# Mutations in a minibinder against Vibrio MshE

The target was the MSHA biogenesis protein MshE from Vibrio.

Target sequence: MGEMRDQETVEIGLRAALTGHLVLSTLHTNDAVDSALRMMDMGAPGYLVASSVRAVLAQRLIRRVCTDCSEPVELSADQKTWLEARFPNQVHSQFSKGQGCQSCNLTGYQGRIGVFELLELDQTLMDALRSNDAVGFAQKARKTKGYQPLLVSAMKLALEGVVSFDEVMLLGEGDGSGVAETHLL

Starting binder sequence: RSFHIPYYFKNEKNRKKILKMFRLLASGEATLEDLKKLLEEFKEEGGEPFEFDDEDDSAIILFR

Predicted complex (target, then binder):
């Protein structure tokens, strides 16, 4: 098995990586940045995390719009405000929502889809971990070239009509930071 | 789920394959089925089973 739950299993996984073999493990978490910090919270020193972890791929599951009853929708004033704060280039974009039908048991949703976030640890991020600088690590991770947060992945699906705007907002509310970040989709 | 070390990933080619797959998943160009197929190939090469819960919020850690 490959799930890290406590200090002993985290240290075993990190030490196994130092043997030169490719190792995969799992962690229950909300996003890729939090995953790296959670290993330190479970007792791993930052230098060990930095020397052992190559990348973190986080997954969240969100509901798919039912294709049998999907319709374009007008966002509410509150939704438009939320959208403008985070995705200002998308304020005139069209979104879809399931109206509810027999195929989806009147929910408007059918099935789920994964959204992913990849964090690759570069030298800057490793240095922040070695310094036990969790705040600096999180700030630098979000600015890493090529980094795309889960919220952006979900918004791309919403712009394609695959998921509803409501699901994107719910995903964004799960971020405990309280600070809206602007994205240039 | 118990923790174990998949001791069987022994070469740089497989490290590059999994990292490439992660990038494709993050960009939306690959699916979980593609990842599962790749993990099955690793198992056929002598790797230990690696279980990923694709029905829960989780992360996969790729070690150096």
């Amino acid at each position: 098995m490959g799930e890290m739950r406590d200090q002993e299993t985290v240290e075993i996984g990190l030490r196994a990586a130092l043997t030169g073999h490719l190792v995969l493990s799992t962690l229950h978490t909300n996003d890729a940045v939090d995953s790296a910090l959670r290993m330190m919270d479970m007792g791993a020193p930052g230098y060990l995390v930095a020397s052992s972890v190559r990348a973190v791929l986080a997954q969240r599951l969100i509901r798919r719009v039912c294709t049998d009853c999907s319709e374009p929708v007008e966002l509410s004033a509150d939704q438009k405000t939320w959208l403008e704060a985070r995705f200002p280039n998308q304020v005139h974009s069209q979104f879809s929502k399931g109206q509810g039908c027999q195929s989806c048991n009147l929910t408007g949703y059918q099935g789920r889809i994964g959204v992913f976030e990849l964090l690759e640890l570069d030298q800057t991020l490793m240095d922040a971990l070695r310094s036990n600088d969790a705040v600096g690590f999180a700030q630098k991770a979000r600015k890493t070239k090529g980094y795309q947060p889960l919220l952006v992945s979900a918004m791309k699906l919403a712009l394609e009509g695959v998921v509803s705007f409501d699901e994107v907002m719910l995903l964004g509310e799960g971020d405990g930071s309280g600070v809206a970040e602007t994205h240039l989709l | 789920r118990s923790f174990h070390i998949p001791y069987y990933f022994k070469n740089e080619k497989n490290r590059k394959k999994i990292l490439k797959m992660f990038r494709l998943l993050a960009s939306g160009e690959a699916t979980l089925e593609d990842l599962k197929k790749l993990l099955e190939e690793f198992k056929e090469e002598g790797g230990e089973p690696f279980e990923f819960d694709d029905e829960d919020d989780s992360a996969i850690i790729l070690f150096r």

Every structure and effect reported here came from computational prediction of the interface, and none was measured.

Trial 1. The binder mutations F9I and E55W together left predicted binding about the same. Both lay in loops. F9 had only grazed target H21 and L22, and isoleucine made no steady contact. W55 hydrogen-bonded to target Q59 through its backbone, which did not require the large ring. The starting design remained the parent sequence.

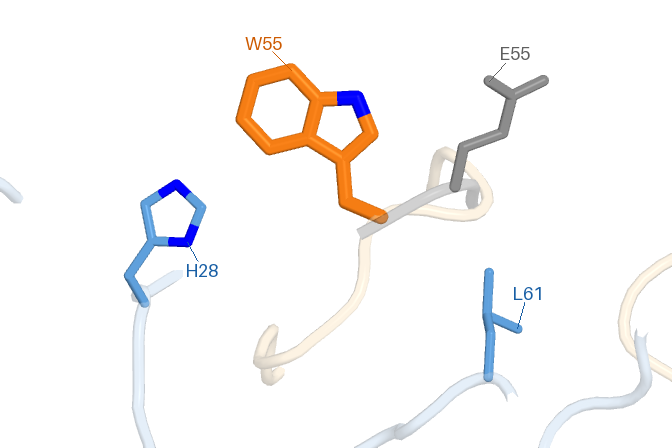
E55W near target H28 and L61, with the old side chain in gray, the new one in orange and target residues in blue. Throughout, dashed lines are the polar contacts of just the one model drawn; the text follows the consensus of the predictions, so the two can differ.

Trial 2. H4Y with I61V was neither favored nor disfavored by the calculation, and the pair was dropped. Tyrosine at loop position 4 lost the hydrogen bonds to target M1. In the binder's strand, valine kept the backbone bond to target S25 and still packed against M39 and V53, suggesting that a smaller branched residue sufficed.

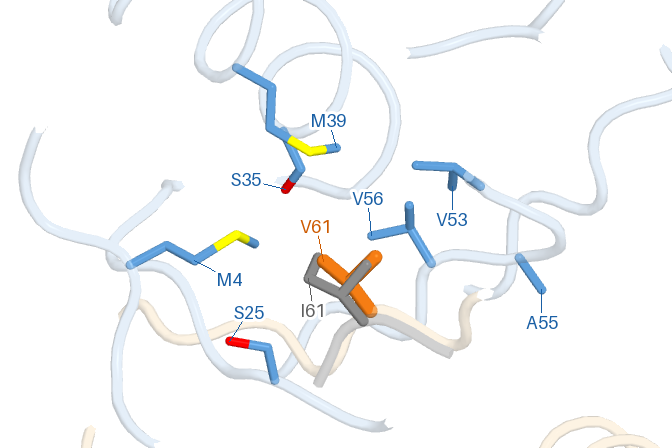
I61V among target M4, S25, M39, V53 and V56.

Trial 3. F3H and S58L together were predicted to improve binding, and both entered the parent sequence. Histidine at loop position 3 gave up packing against target M4, T9 and I12. Strand residue L58 kept its backbone bond to target Q59 and reached T26, while binder I18 gained contact with target L22 and L24. The added nonpolar packing may have helped, but neither mutation was tested alone.

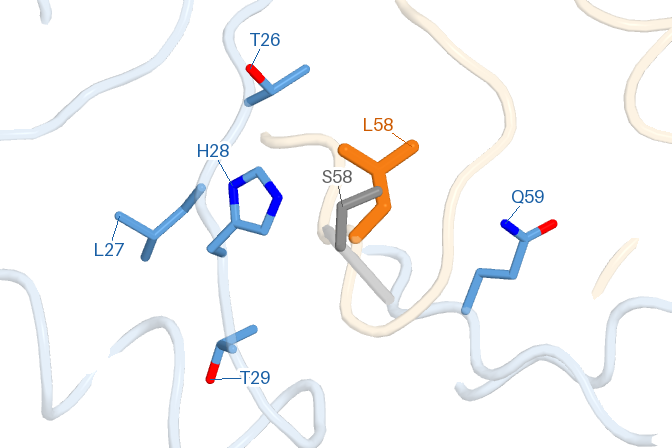
S58L beside target T26, L27, H28, T29 and Q59.

Trial 4. F22L and A26T, in the binder's first helix, had little net effect on predicted binding and were not kept. Leucine met target L57 and L118 as phenylalanine had. Threonine exchanged a backbone hydrogen bond to target Q148 for packing against F116, E117 and L118, with no evident benefit.

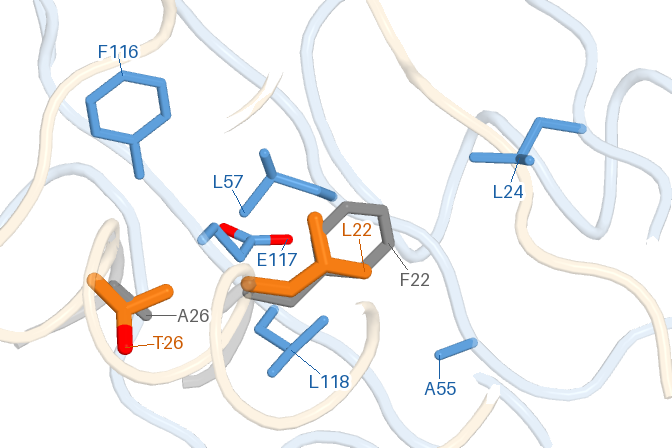
F22L and A26T near target L57, F116, E117 and L118.

Trial 5. With R23H and I61F, the computed stability of the complex was essentially unchanged, and the parent sequence stood. Helix residue H23 replaced a salt bridge to target E120 with a hydrogen bond. The larger F61 extended to target L27, S35 and A36, so this site appeared to have room for a ring, although opposing effects could have cancelled.

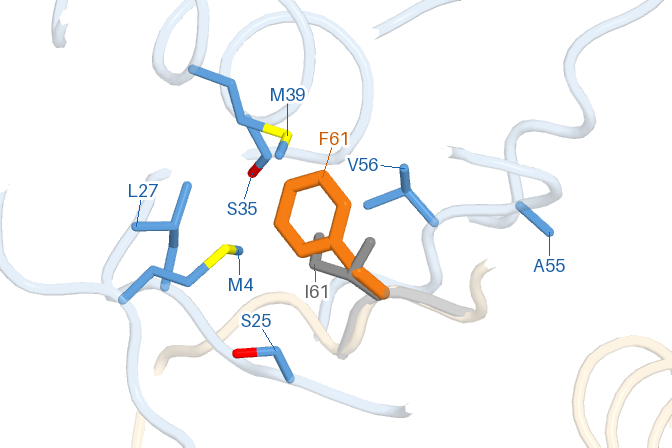
I61F among target M4, S25, L27, S35, M39 and V56.

Trial 6. F50V with A59S was predicted to weaken binding and was discarded. Loop residue F50 had covered target L24, S25 and T26, whereas valine reached only L24. In the strand, S59 kept its backbone bond to target L27 but stopped packing against it, and hydrogen-bonded to T29 and S35. Lost nonpolar contact at either position could explain the result.

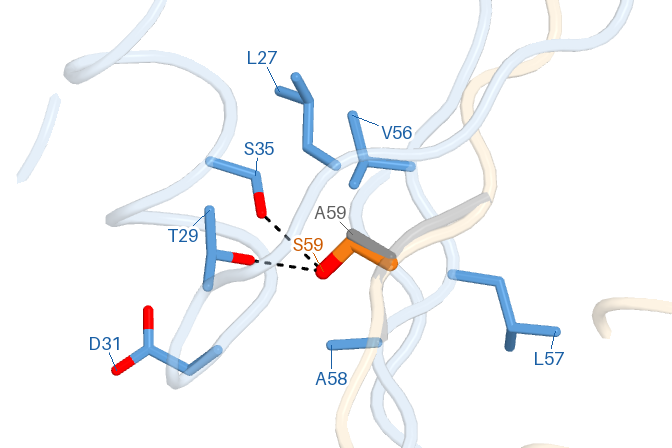
A59S near target L27, T29, S35 and A58.

Trial 7. I18V and L58A made no appreciable difference to predicted binding and were not carried forward. Valine in the first helix lost most of the packing against target L22 and L24. A58 lost target T26 but kept the backbone bond to Q59. These side-chain contacts, acquired in trial 3, therefore seemed insufficient to explain that improvement.

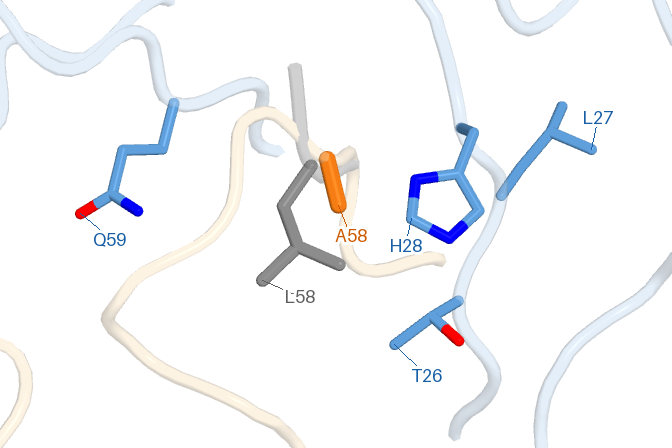
L58A beside target T26, L27, H28 and Q59.

Trial 8. I61V alone was neutral in the calculation, and I61 stayed. Valine no longer packed against target S25, but retained the backbone bond to it and the contacts with M4, M39, V53 and V56. The extra carbon of isoleucine appeared dispensable.

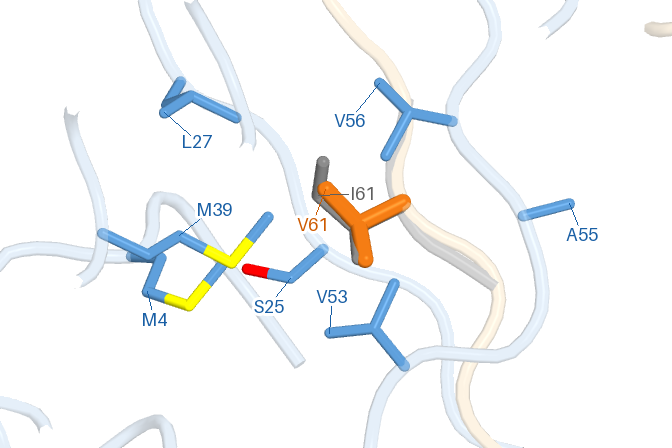
I61V with target M4, S25, M39, V53 and V56.

Trial 9. D56Q and R64Y were predicted neither to stabilize nor to destabilize the complex, and were set aside. Loop residue Q56 lost the salt bridge to target R60 and met H28 and Q59 instead. At the binder's C-terminus, tyrosine lost arginine's hydrogen bonds to the backbone of target A50, V53 and L121. Its packing against target L22 and backbone bond to R54 may have compensated.

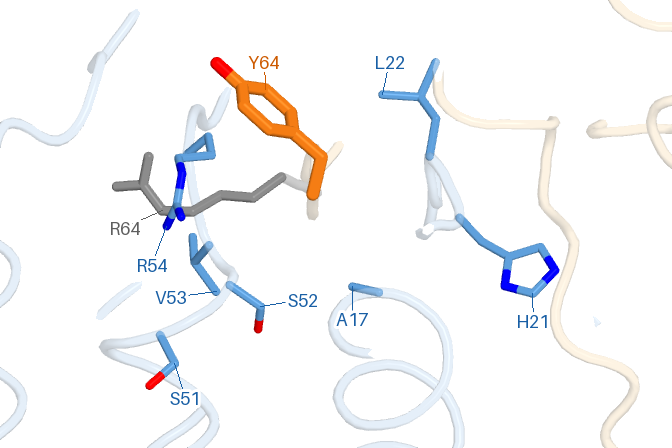
R64Y near target L22, S52, V53 and R54.

Trial 10. R15M, in the first helix, left predicted binding level with the parent sequence and was not adopted. Methionine still touched target L22 and removed a positive charge near R54, but lost a hydrogen bond to the H21 backbone. The salt bridge from binder E12 to target R54 also disappeared, perhaps offsetting any relief of repulsion.

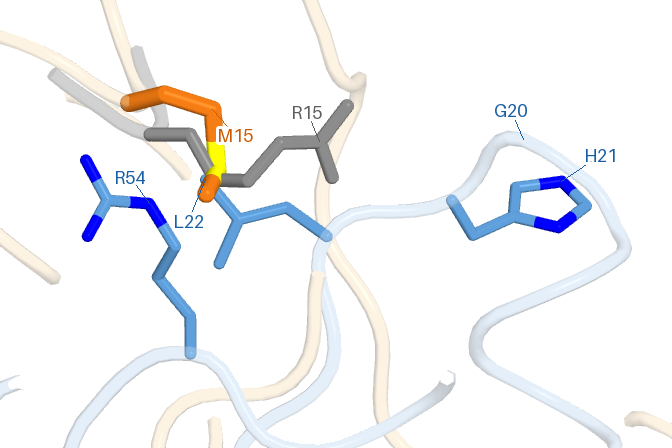
R15M beside target G20, H21, L22 and R54.

Trial 11. The combination of F50E and F63M was disfavored by the calculation and rejected. Glutamate left the surface formed by target L24, S25 and T26. Strand residue M63 kept its backbone bond to target V23 and some nonpolar packing, but lost G13, L24, S25, S52 and V53. Removal of either aromatic ring could have been responsible.

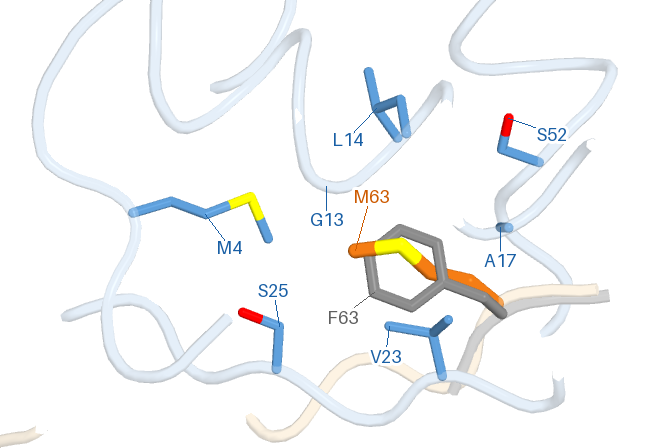
F63M among target M4, G13, L14, A17, V23, S25 and S52.

Trial 12. I60E, in the middle of the strand, was predicted to impair binding, so I60 was retained. Both residues made the same backbone bond to target L57, and the direct contacts did not explain the difference. One possible cause was the cost of drawing a carboxylate out of water near target L24 and L57. Binder R15 also lost its contacts with target H21 and L22.

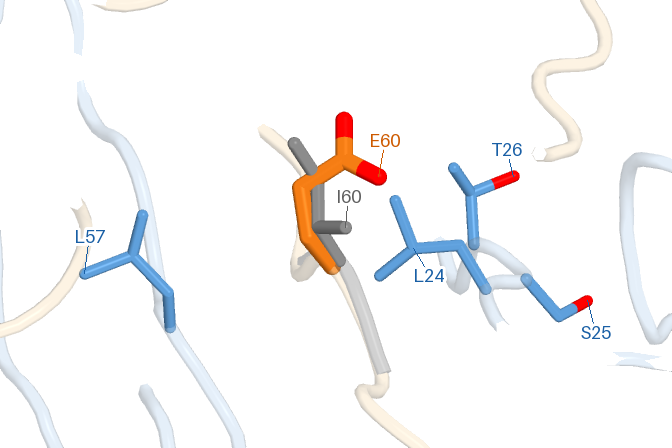
I60E near target L24, S25, T26 and L57.

Trial 13. L25I, in the first helix, was predicted to strengthen binding and joined the parent sequence. Isoleucine packed against target L57 and F116 just as leucine had. Elsewhere, binder R15 gained packing against target R54, and binder L62 lost it against target L24. The contacts gave no clear explanation, though branching closer to the backbone may have fitted this nonpolar patch better.

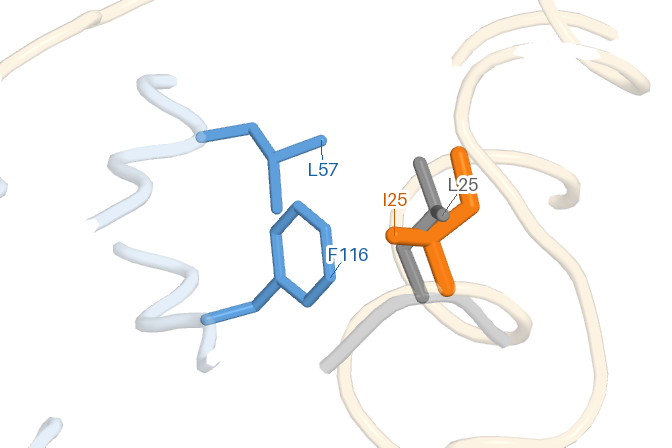
L25I against target L57 and F116.

Trial 14. For H4A with I61V, the calculation showed no preference, and neither was kept. H4 had by now only brushed target M1, so alanine had little to lose. V61 gave up packing against target S25, T26, L27 and V56 but held M4, M39, V53 and the backbone bond to S25, consistent with the earlier tolerance of valine.

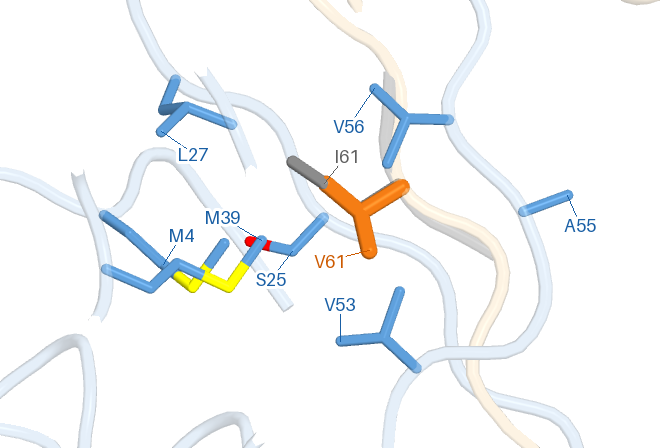
I61V near target M4, S25, L27, M39, V53 and V56.

Trial 15. R1Q did not noticeably alter predicted binding, and the parent sequence was kept. Neither residue at the binder's N-terminus made lasting contact with the target, so the charge there probably mattered little.

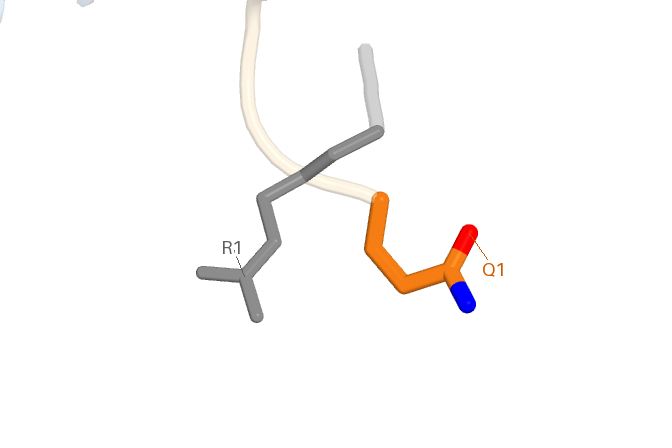
R1Q, with no target residue close enough to be drawn.

Trial 16. F50N and L62M together were predicted to destabilize the complex and were discarded. The small, polar N50 lost the contacts with target L24, S25 and T26. Strand residue M62 kept its backbone bonds to target R54 and A55 and added packing against both and L24. This made loss of F50 the likelier cause, in line with trials 6 and 11, although no trial isolated it.

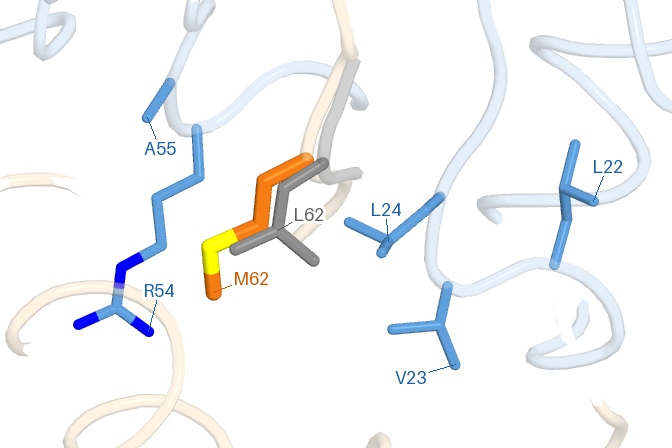
L62M beside target L22, V23, L24, R54 and A55.

Trial 17. After Y8F, predicted binding was much the same, and the mutation was not retained. Loop residue Y8 had made a backbone bond to target L22 and packed against L22 and L24, whereas phenylalanine made no persistent contact. Those interactions appeared dispensable, or were balanced by new packing of binder F50 against target M1 and binder L62 against target L24.

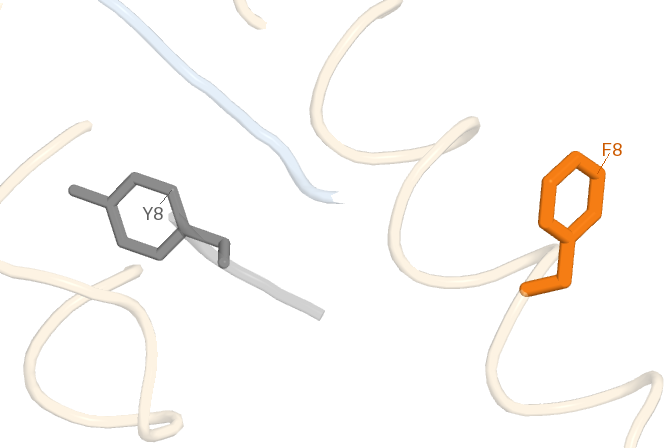
Y8F, with the old binder laid onto the new pose and no target residue close enough to be drawn.

The best design overall came from trial 13 and carried F3H, S58L and L25I. The calculation favored it over the starting design, and its interface was predicted with confidence.

Final binder sequence: RSHHIPYYFKNEKNRKKILKMFRLIASGEATLEDLKKLLEEFKEEGGEPFEFDDEDDLAIILFR

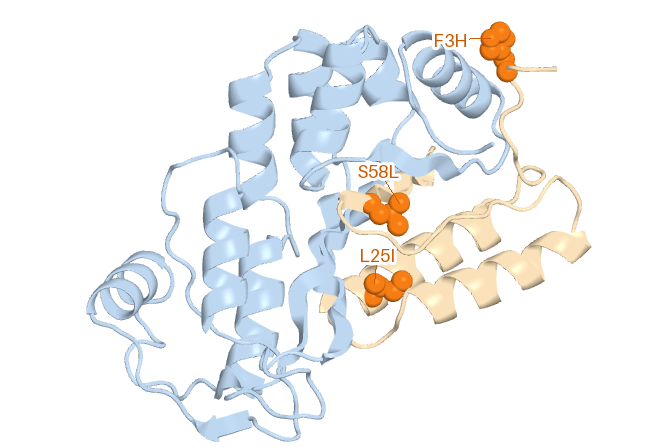
The whole final complex, with the target in pale blue, the binder in pale orange and side chains that differ from the start as orange spheres.

The predictions favored a binder whose residues 57–63 formed a strand hydrogen-bonded to the backbone of target segments V23–T29 and R54–Q59, with mostly nonpolar side chains. Position 60 preferred isoleucine to glutamate. Position 61, facing target M4, M39 and V53, accepted valine, isoleucine or, in a paired trial, phenylalanine. Phenylalanines at binder positions 50 and 63 covered broad surfaces and appeared worth keeping, although they were only ever replaced alongside another mutation. In the first helix, isoleucine was preferred to leucine at position 25, against target L57 and F116. Binder H3 and L58 were favored as a pair.

The changes to avoid, according to the predictions, were a negative charge at position 60 and, less certainly, smaller or polar residues at 50, serine at 59 and loss of the ring at 63. The mutations tried at binder positions 1, 4, 8 and 9, and at the charged positions 15, 23, 55, 56 and 64, offered no predicted gain.